An aspartate in a loop of the antibiotic biosynthesis monooxygenase from Oceanidesulfovibrio marinus is the most distinctive residue of this site: the starting nanobody meets it with several CDR3 residues at once. All structures and outcomes here come from computational prediction, and real binding may differ.

Target sequence: MIVWHSLWQRRLVRAAHSHAKEHATRRPLMSNEPVIVLAMLKFKGPIPQSVLDYLPEVVAKTRAEEGCNSYVPHVPMDGEANQIYLHESWRSKEDLDIHLKTPHLQKLVEVAGPHLAADLDVTLWKSAL

Starting nanobody: QVQLVESGGGSVQAGGSLRLSCAASGNISSIGGYGWFRQGPGKEREGVASINRRSDITYYTDSVKGRFTISQDNAKNTIYLQMNSLKPEDTAMYFCAGTLRKYLIGVHPDSYDYWGRGTQVTVSS

Predicted structure:
Amino acid sequence: MIVWHSLWQRRLVRAAHSHAKEHATRRPLMSNEPVIVLAMLKFKGPIPQSVLDYLPEVVAKTRAEEGCNSYVPHVPMDGEANQIYLHESWRSKEDLDIHLKTPHLQKLVEVAGPHLAADLDVTLWKSAL
Amino acid sequence: QVQLVESGGGSVQAGGSLRLSCAASGNISSIGGYGWFRQGPGKEREGVASINRRSDITYYTDSVKGRFTISQDNAKNTIYLQMNSLKPEDTAMYFCAGTLRKYLIGVHPDSYDYWGRGTQVTVSS
Repeated sequence: MIVWHSLWQRRLVRAAHSHAKEHATRRPLMSNEPVIVLAMLKFKGPIPQSVLDYLPEVVAKTRAEEGCNSYVPHVPMDGEANQIYLHESWRSKEDLDIHLKTPHLQKLVEVAGPHLAADLDVTLWKSAL
Repeated sequence: QVQLVESGGGSVQAGGSLRLSCAASGNISSIGGYGWFRQGPGKEREGVASINRRSDITYYTDSVKGRFTISQDNAKNTIYLQMNSLKPEDTAMYFCAGTLRKYLIGVHPDSYDYWGRGTQVTVSS
């Protein structure tokens, strides 16, 4: 049902010279431009035990997805544990869209959604460098 | 600006079905997603369901999960709410809403930027 969106020298050779063999000029750029997701799950109170119990499963299944470079939930170092910060890296926007439709993410949304204090605004980022 | 116009409301007996439509026009490219909301007599406006415009990802509140289905036809810029197994407590003014946020999960009214005028749904016991 509902899917959480809380959700990274090639020489330029124009002609084959008699000695230099130039293979394919360029590879697709997909491997060089991952999609970073930053998302905060902010709960009305302490993180629900049902969410904590499910986290290992959704993390494992998400990390097994071909397009997932990384998927890391965080909790605050200090203070009340009332939020989870997800930092994710995806091979492409298409791979993120596939993830967003998976049963394991949909289950996270179902388990966590009723307890959230605010709507989850999933934002996509790229490296500034 | 975005304009949202709801239709399809009406009266139905408990257990019945209705299909609401919302026609979106104007600067549609600015919209990241749509939601349905409702406001019953003497109650605050509450969320019902949402759908992401690009990905079709949906969210439902617990009270309608399994009974209501949100969908969209982006070629027609129209959003639908199929309401099955209707109950008297579903009686409300239903509003279509649009958000500028690209990937929003949820149906808090403060997350939505554009609103229709609503269509009345009345479910009699």

Numbering is sequential along each chain, not by an antibody scheme. The aspartate is target Asp119, which hydrogen-bonds to binder Ser111 and to the backbone of binder residues 107 and 108. Binder Tyr103 and Ile105 pair backbone to backbone with target Val122 and Leu120, and binder Arg101 forms a salt bridge with target Asp121. CDR2 faces helical target residues, including Lys93, Leu100 and Val109. Each variant is built on and compared with the reference, the best design so far.

## Variant 1: R54E and H108R

With R54E and H108R, the nanobody is predicted to bind better. In CDR2, Arg54 places a positive charge near target Lys93, whereas glutamate turns that repulsion into a salt bridge. In CDR3, Arg108 keeps the histidine's backbone hydrogen bond to target Asp119, adds a bond to the Ala117 backbone and lies along Ala117 to Asp119. Binder Ile57 and Tyr103 also gain contact with target Lys101 and Lys93, respectively. Either substitution could supply the gain, and both enter the reference.

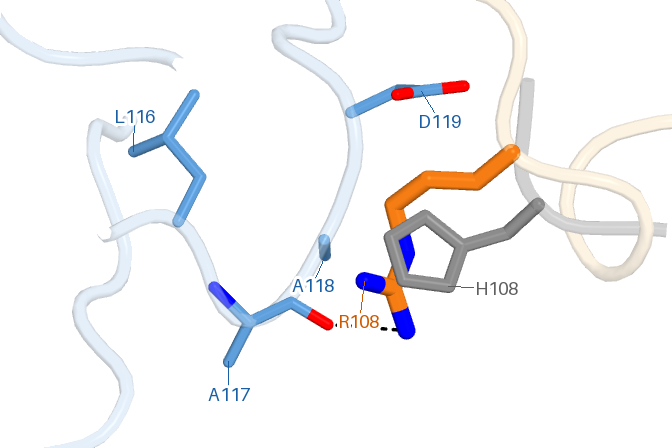
H108R beside target Leu116 to Asp119, with the old side chain gray, the new one orange and target residues blue. The close-ups each come from a single predicted structure, whose polar contacts are dashed; the text counts only contacts that most of the models share.

## Variant 2: L104R and V107L

L104R and V107L together make predicted affinity fall sharply. In the reference, binder Leu104 rests against target Asp119 and Asp121, and Val107 bonds to Asp119 through its backbone. Arginine might seem suited to two aspartates, but the model cannot place this variant reliably, and the responsible substitution is unknown.

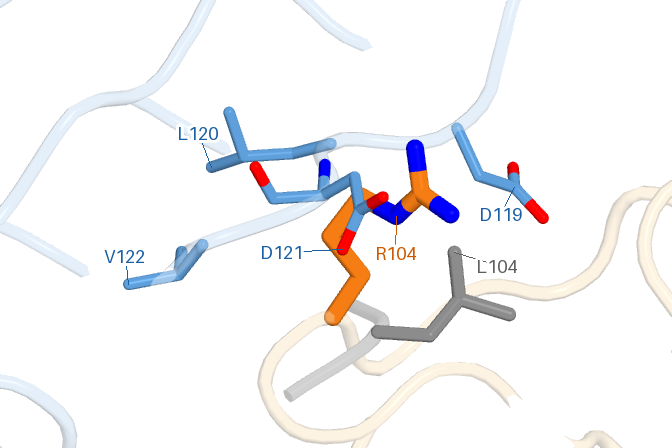
L104R overlaid on the reference pose, near target Asp119 to Val122.

## Variant 3: S55G

S55G is predicted to be strongly deleterious. Binder Ser55 only grazes target Asp97 and Lys101, and glycine makes no lasting contact. The effects spread through CDR2: Glu54 loses its salt bridge to target Lys93, and Asp56 replaces Ile57 against target Lys101. Glycine's flexibility may let the loop rearrange.

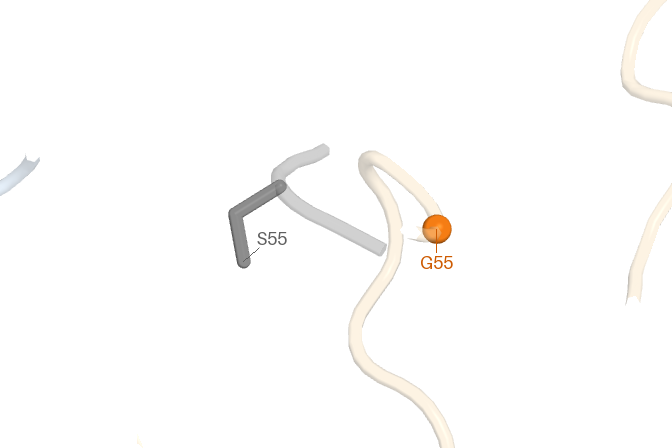
S55G, with the reference overlaid on the new pose and no target residue near enough to draw.

## Variant 4: I57M

Computed binding is essentially unchanged by I57M. Methionine keeps the isoleucine's contact with target Leu100 but not with Lys101, suggesting some latitude among hydrophobic side chains here. The reference retains Ile57.

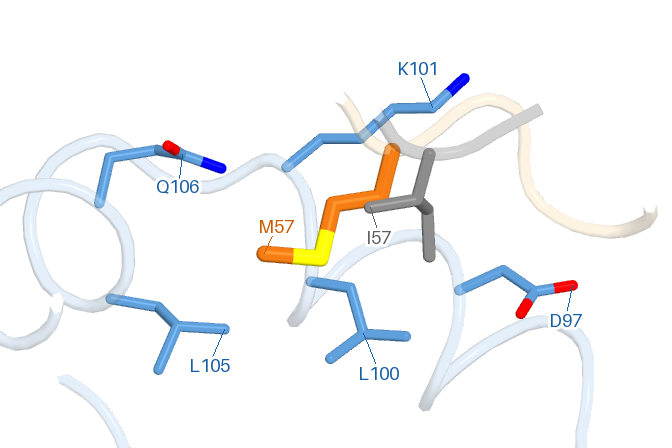
I57M among target Asp97, Leu100, Lys101, Leu105 and Gln106.

## Variant 5: L104I

The L104I variant is less likely to bind, by the model. Isoleucine touches target Asp119 and Asp121 just as leucine does, but binder Arg101 loses contact with Asp121. Branching closer to the backbone may disturb the local fit, although the contacts give only a partial explanation.

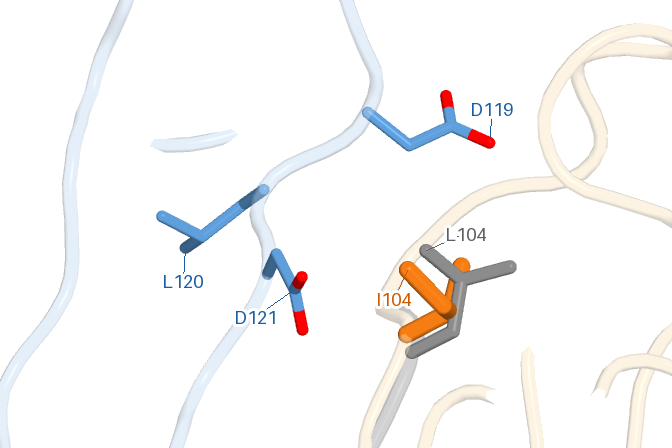
L104I near target Asp119, Leu120 and Asp121, with the reference overlaid on the new pose.

## Variant 6: I105H

I105H sends computed binding steeply down. Binder Ile105 nestles against target Val109 and Leu120 while pairing with the Leu120 backbone. With histidine, no dependable bound arrangement emerges. A flat, polar ring is probably a poor match for this aliphatic patch.

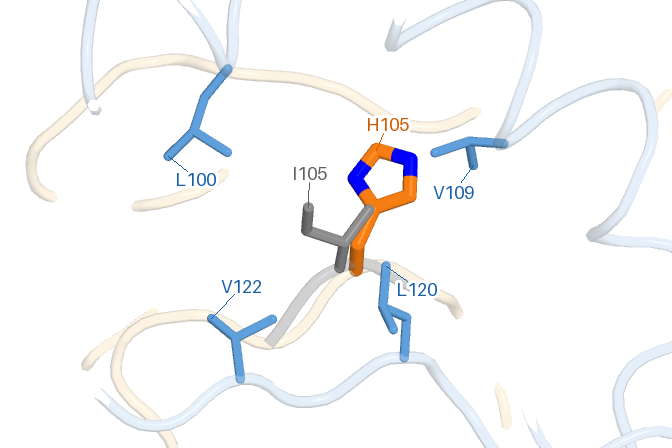
I105H with target Leu100, Val109, Leu120 and Val122.

## Variant 7: Y103P

After Y103P, the nanobody is predicted to bind much worse, and its position on the target is uncertain. Binder Tyr103 hydrogen-bonds to target Lys93 and Asp97, touches Leu100, Val122 and Leu124, and pairs with the Val122 backbone. Proline lacks an amide hydrogen and restricts the chain's shape, so it plausibly breaks that pairing.

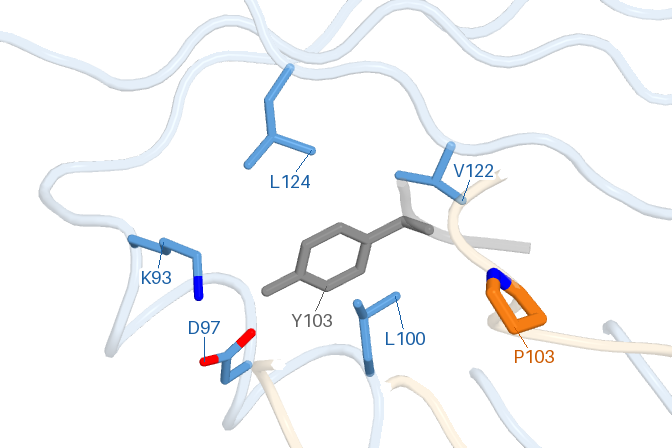
Y103P overlaid on the reference pose, with target Lys93, Asp97, Leu100, Val122 and Leu124.

## Variant 8: T58P and S111E

Combining T58P with S111E causes a large fall in predicted affinity, with no reliable placement. Binder Thr58 has no persistent target contact, but proline could distort CDR2. Binder Ser111 hydrogen-bonds to target Asp119, which would be expected to repel glutamate. The two effects cannot be separated.

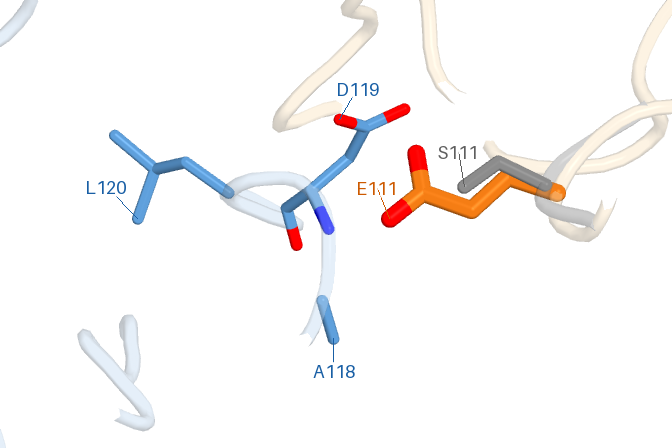
S111E overlaid on the reference pose, beside target Ala118, Asp119 and Leu120.

## Variant 9: S55D and R101H

The pair S55D and R101H leaves the nanobody far less likely to bind, by the model, which settles on no clear complex. Aspartate at binder position 55 would bring a like charge toward target Asp97. Histidine, shorter and mostly uncharged, may be a poor substitute for binder Arg101 against target Asp121. Either could account for the loss.

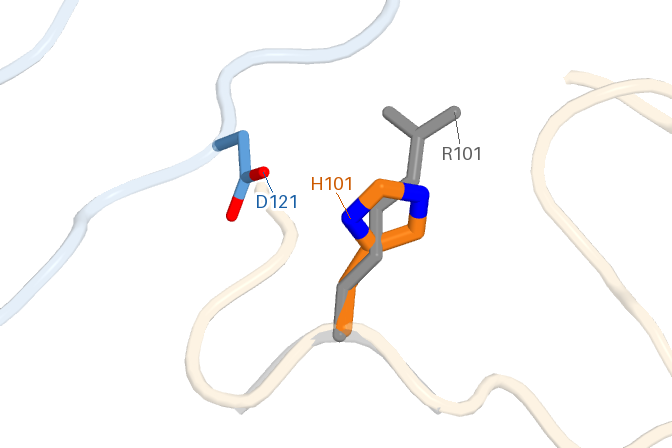
R101H overlaid on the reference pose, next to target Asp121.

## Variant 10: S55N and I57L

S55N with I57L is predicted to be beneficial. Where serine makes only glancing contact, binder Asn55 lies against target Asp97 and hydrogen-bonds to it, adding a backbone bond to target Lys101. Leu57 keeps the isoleucine's contacts with target Leu100 and Lys101. The new bonds suggest a contribution from asparagine, though neither substitution is tested alone. This variant becomes the reference.

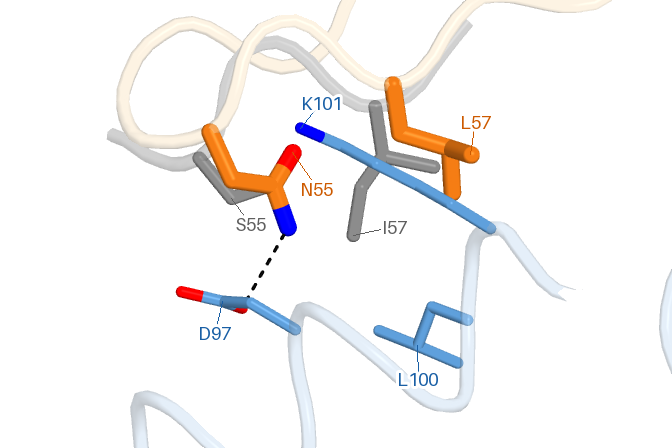
S55N and I57L with target Asp97, Leu100 and Lys101.

## Variant 11: R101N and Y103F

Computed binding drops heavily with R101N and Y103F, and the complex is poorly defined. Asparagine lacks the reach and charge of binder Arg101, which contacts target Asp121. Phenylalanine keeps the ring of Tyr103 but not the hydroxyl that bonds to target Asp97. This variant does not show which loss matters.

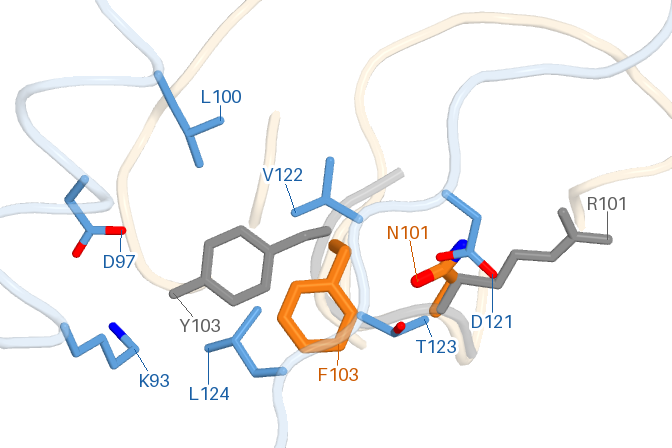
R101N and Y103F overlaid on the reference pose, near target Lys93, Asp97, Leu100 and Asp121 to Leu124.

## Variant 12: N55G and R108M

Predicted affinity falls markedly with N55G and R108M. Binder Met108 lies along target Leu116 to Asp119 and keeps the backbone bond to Asp119, but loses the arginine's bond to Ala117. Gly55 gives up the asparagine's bonds to target Asp97 and Lys101. Binder Glu54 again loses its salt bridge, while Asp56 forms one with target Lys101 and Leu57 leaves that lysine. The resemblance to S55G implicates glycine without clearing methionine.

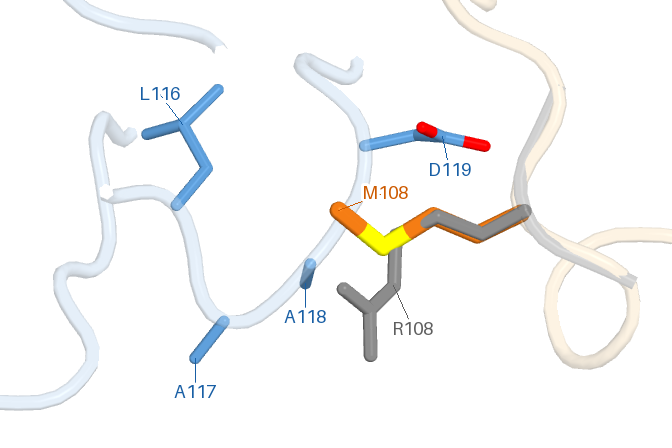
R108M along target Leu116 to Asp119, with the reference overlaid on the new pose.

## Variant 13: R101A and S111R

R101A plus S111R is predicted to be severely deleterious. Alanine removes the binder side chain that reaches target Asp121. Arginine at 111 complements the charge of target Asp119 but may be too bulky to replace serine. Without a trustworthy model of the complex, both explanations remain tentative.

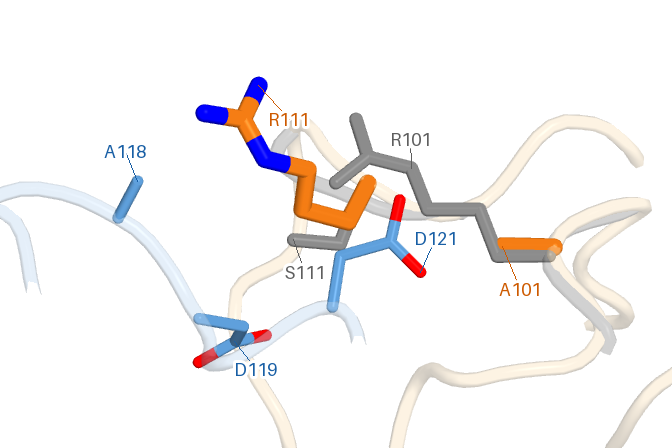
R101A and S111R overlaid on the reference pose, with target Ala118, Asp119 and Asp121.

## Variant 14: V107Y and R108K

The variant carrying V107Y and R108K is predicted to bind worse. Both positions keep their backbone bonds to target Asp119, but lysine loses the arginine's bond to the Ala117 backbone. Binder Leu104 also leaves target Asp121, while Ile105 gains contact with target Val122. Positive charge alone may not reproduce the role of Arg108, although the bulkier tyrosine could equally be responsible.

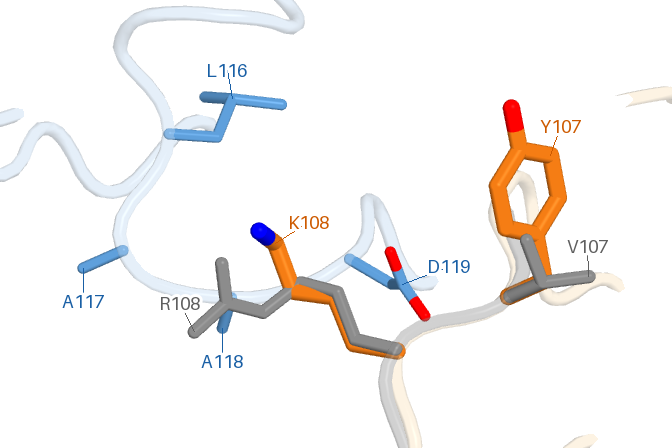
V107Y and R108K near target Leu116 to Asp119, with the reference overlaid on the new pose.

## Variant 15: Y59K and I105M

Y59K and I105M make the nanobody much less likely to bind, by the model, and leave its placement unresolved. Binder Tyr59 and Ile105 both contact target Val109, and Ile105 also meets Leu120. Lysine brings charge to this hydrophobic patch, and methionine replaces a branched shape with a flexible one. Either could spoil the packing.

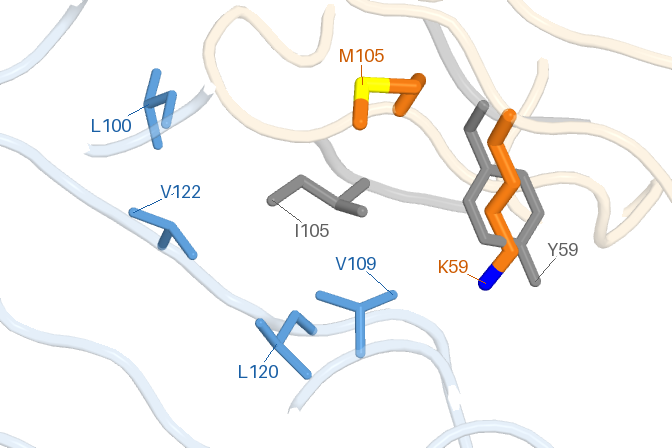
Y59K and I105M with target Leu100, Val109, Leu120 and Val122.

## Variant 16: Y103V

With Y103V, predicted affinity rises. Valine gives up the tyrosine's contacts with target Lys93, Asp97, Leu100 and Leu124, keeping only the packing and backbone pairing with Val122. Binder Arg101 regains the salt bridge to target Asp121 seen at the start. Valine favors extended backbones and may support the pairing that proline cannot. The hydroxyl appears dispensable, which shifts suspicion in variant 11 toward R101N. Y103V is carried forward.

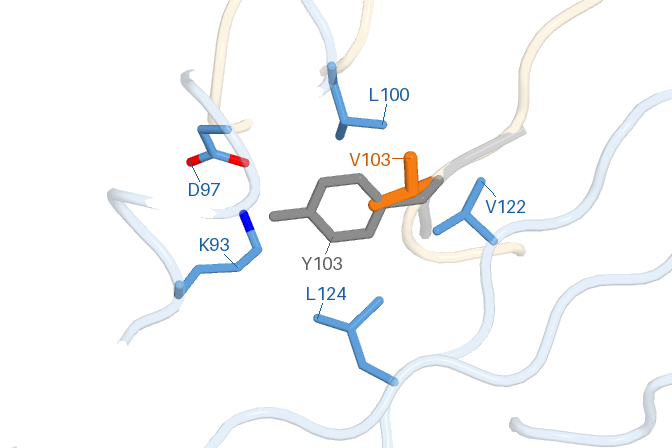
Y103V with target Lys93, Asp97, Leu100, Val122 and Leu124.

## The resulting design

The best design carries R54E, S55N, I57L, Y103V and H108R. It is predicted to bind far better than the starting nanobody, with a confidently modelled interface.

Final nanobody: QVQLVESGGGSVQAGGSLRLSCAASGNISSIGGYGWFRQGPGKEREGVASINRENDLTYYTDSVKGRFTISQDNAKNTIYLQMNSLKPEDTAMYFCAGTLRKVLIGVRPDSYDYWGRGTQVTVSS

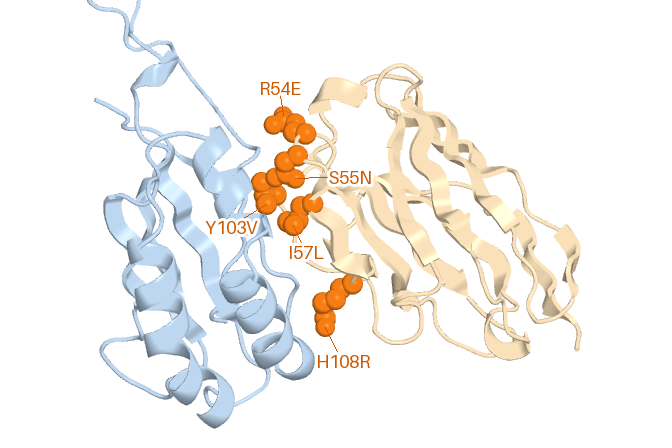
The final complex, with the target pale blue, the binder pale orange and side chains that differ from the start as orange spheres.

## What the predictions favor

The predictions favor a CDR3 that pairs its backbone with target Val122 and Leu120, using valine at binder position 103 and isoleucine at 105. Around target Asp119, they favor backbone hydrogen bonds from binder positions 107 and 108, a small serine at 111, and an arginine at 108 that reaches the Ala117 backbone. Binder Leu104 and Arg101 cover target Asp121. Every variant lacking Arg101 fares much worse in the model, though each carries a second substitution.

On the helical side, the preferred CDR2 offers glutamate at 54 to target Lys93, asparagine at 55 to Asp97, a hydrophobic residue at 57 to Leu100, and tyrosine at 59 to Val109.

Single substitutions argue against glycine at binder position 55, proline at 103, isoleucine at 104 and histidine at 105. Paired substitutions suggest, less firmly, avoiding large charged residues at 111 and charge beside target Val109. Overall, the predictions favor intact backbone pairing and well-placed charges over a larger side chain that simply touches more of the target.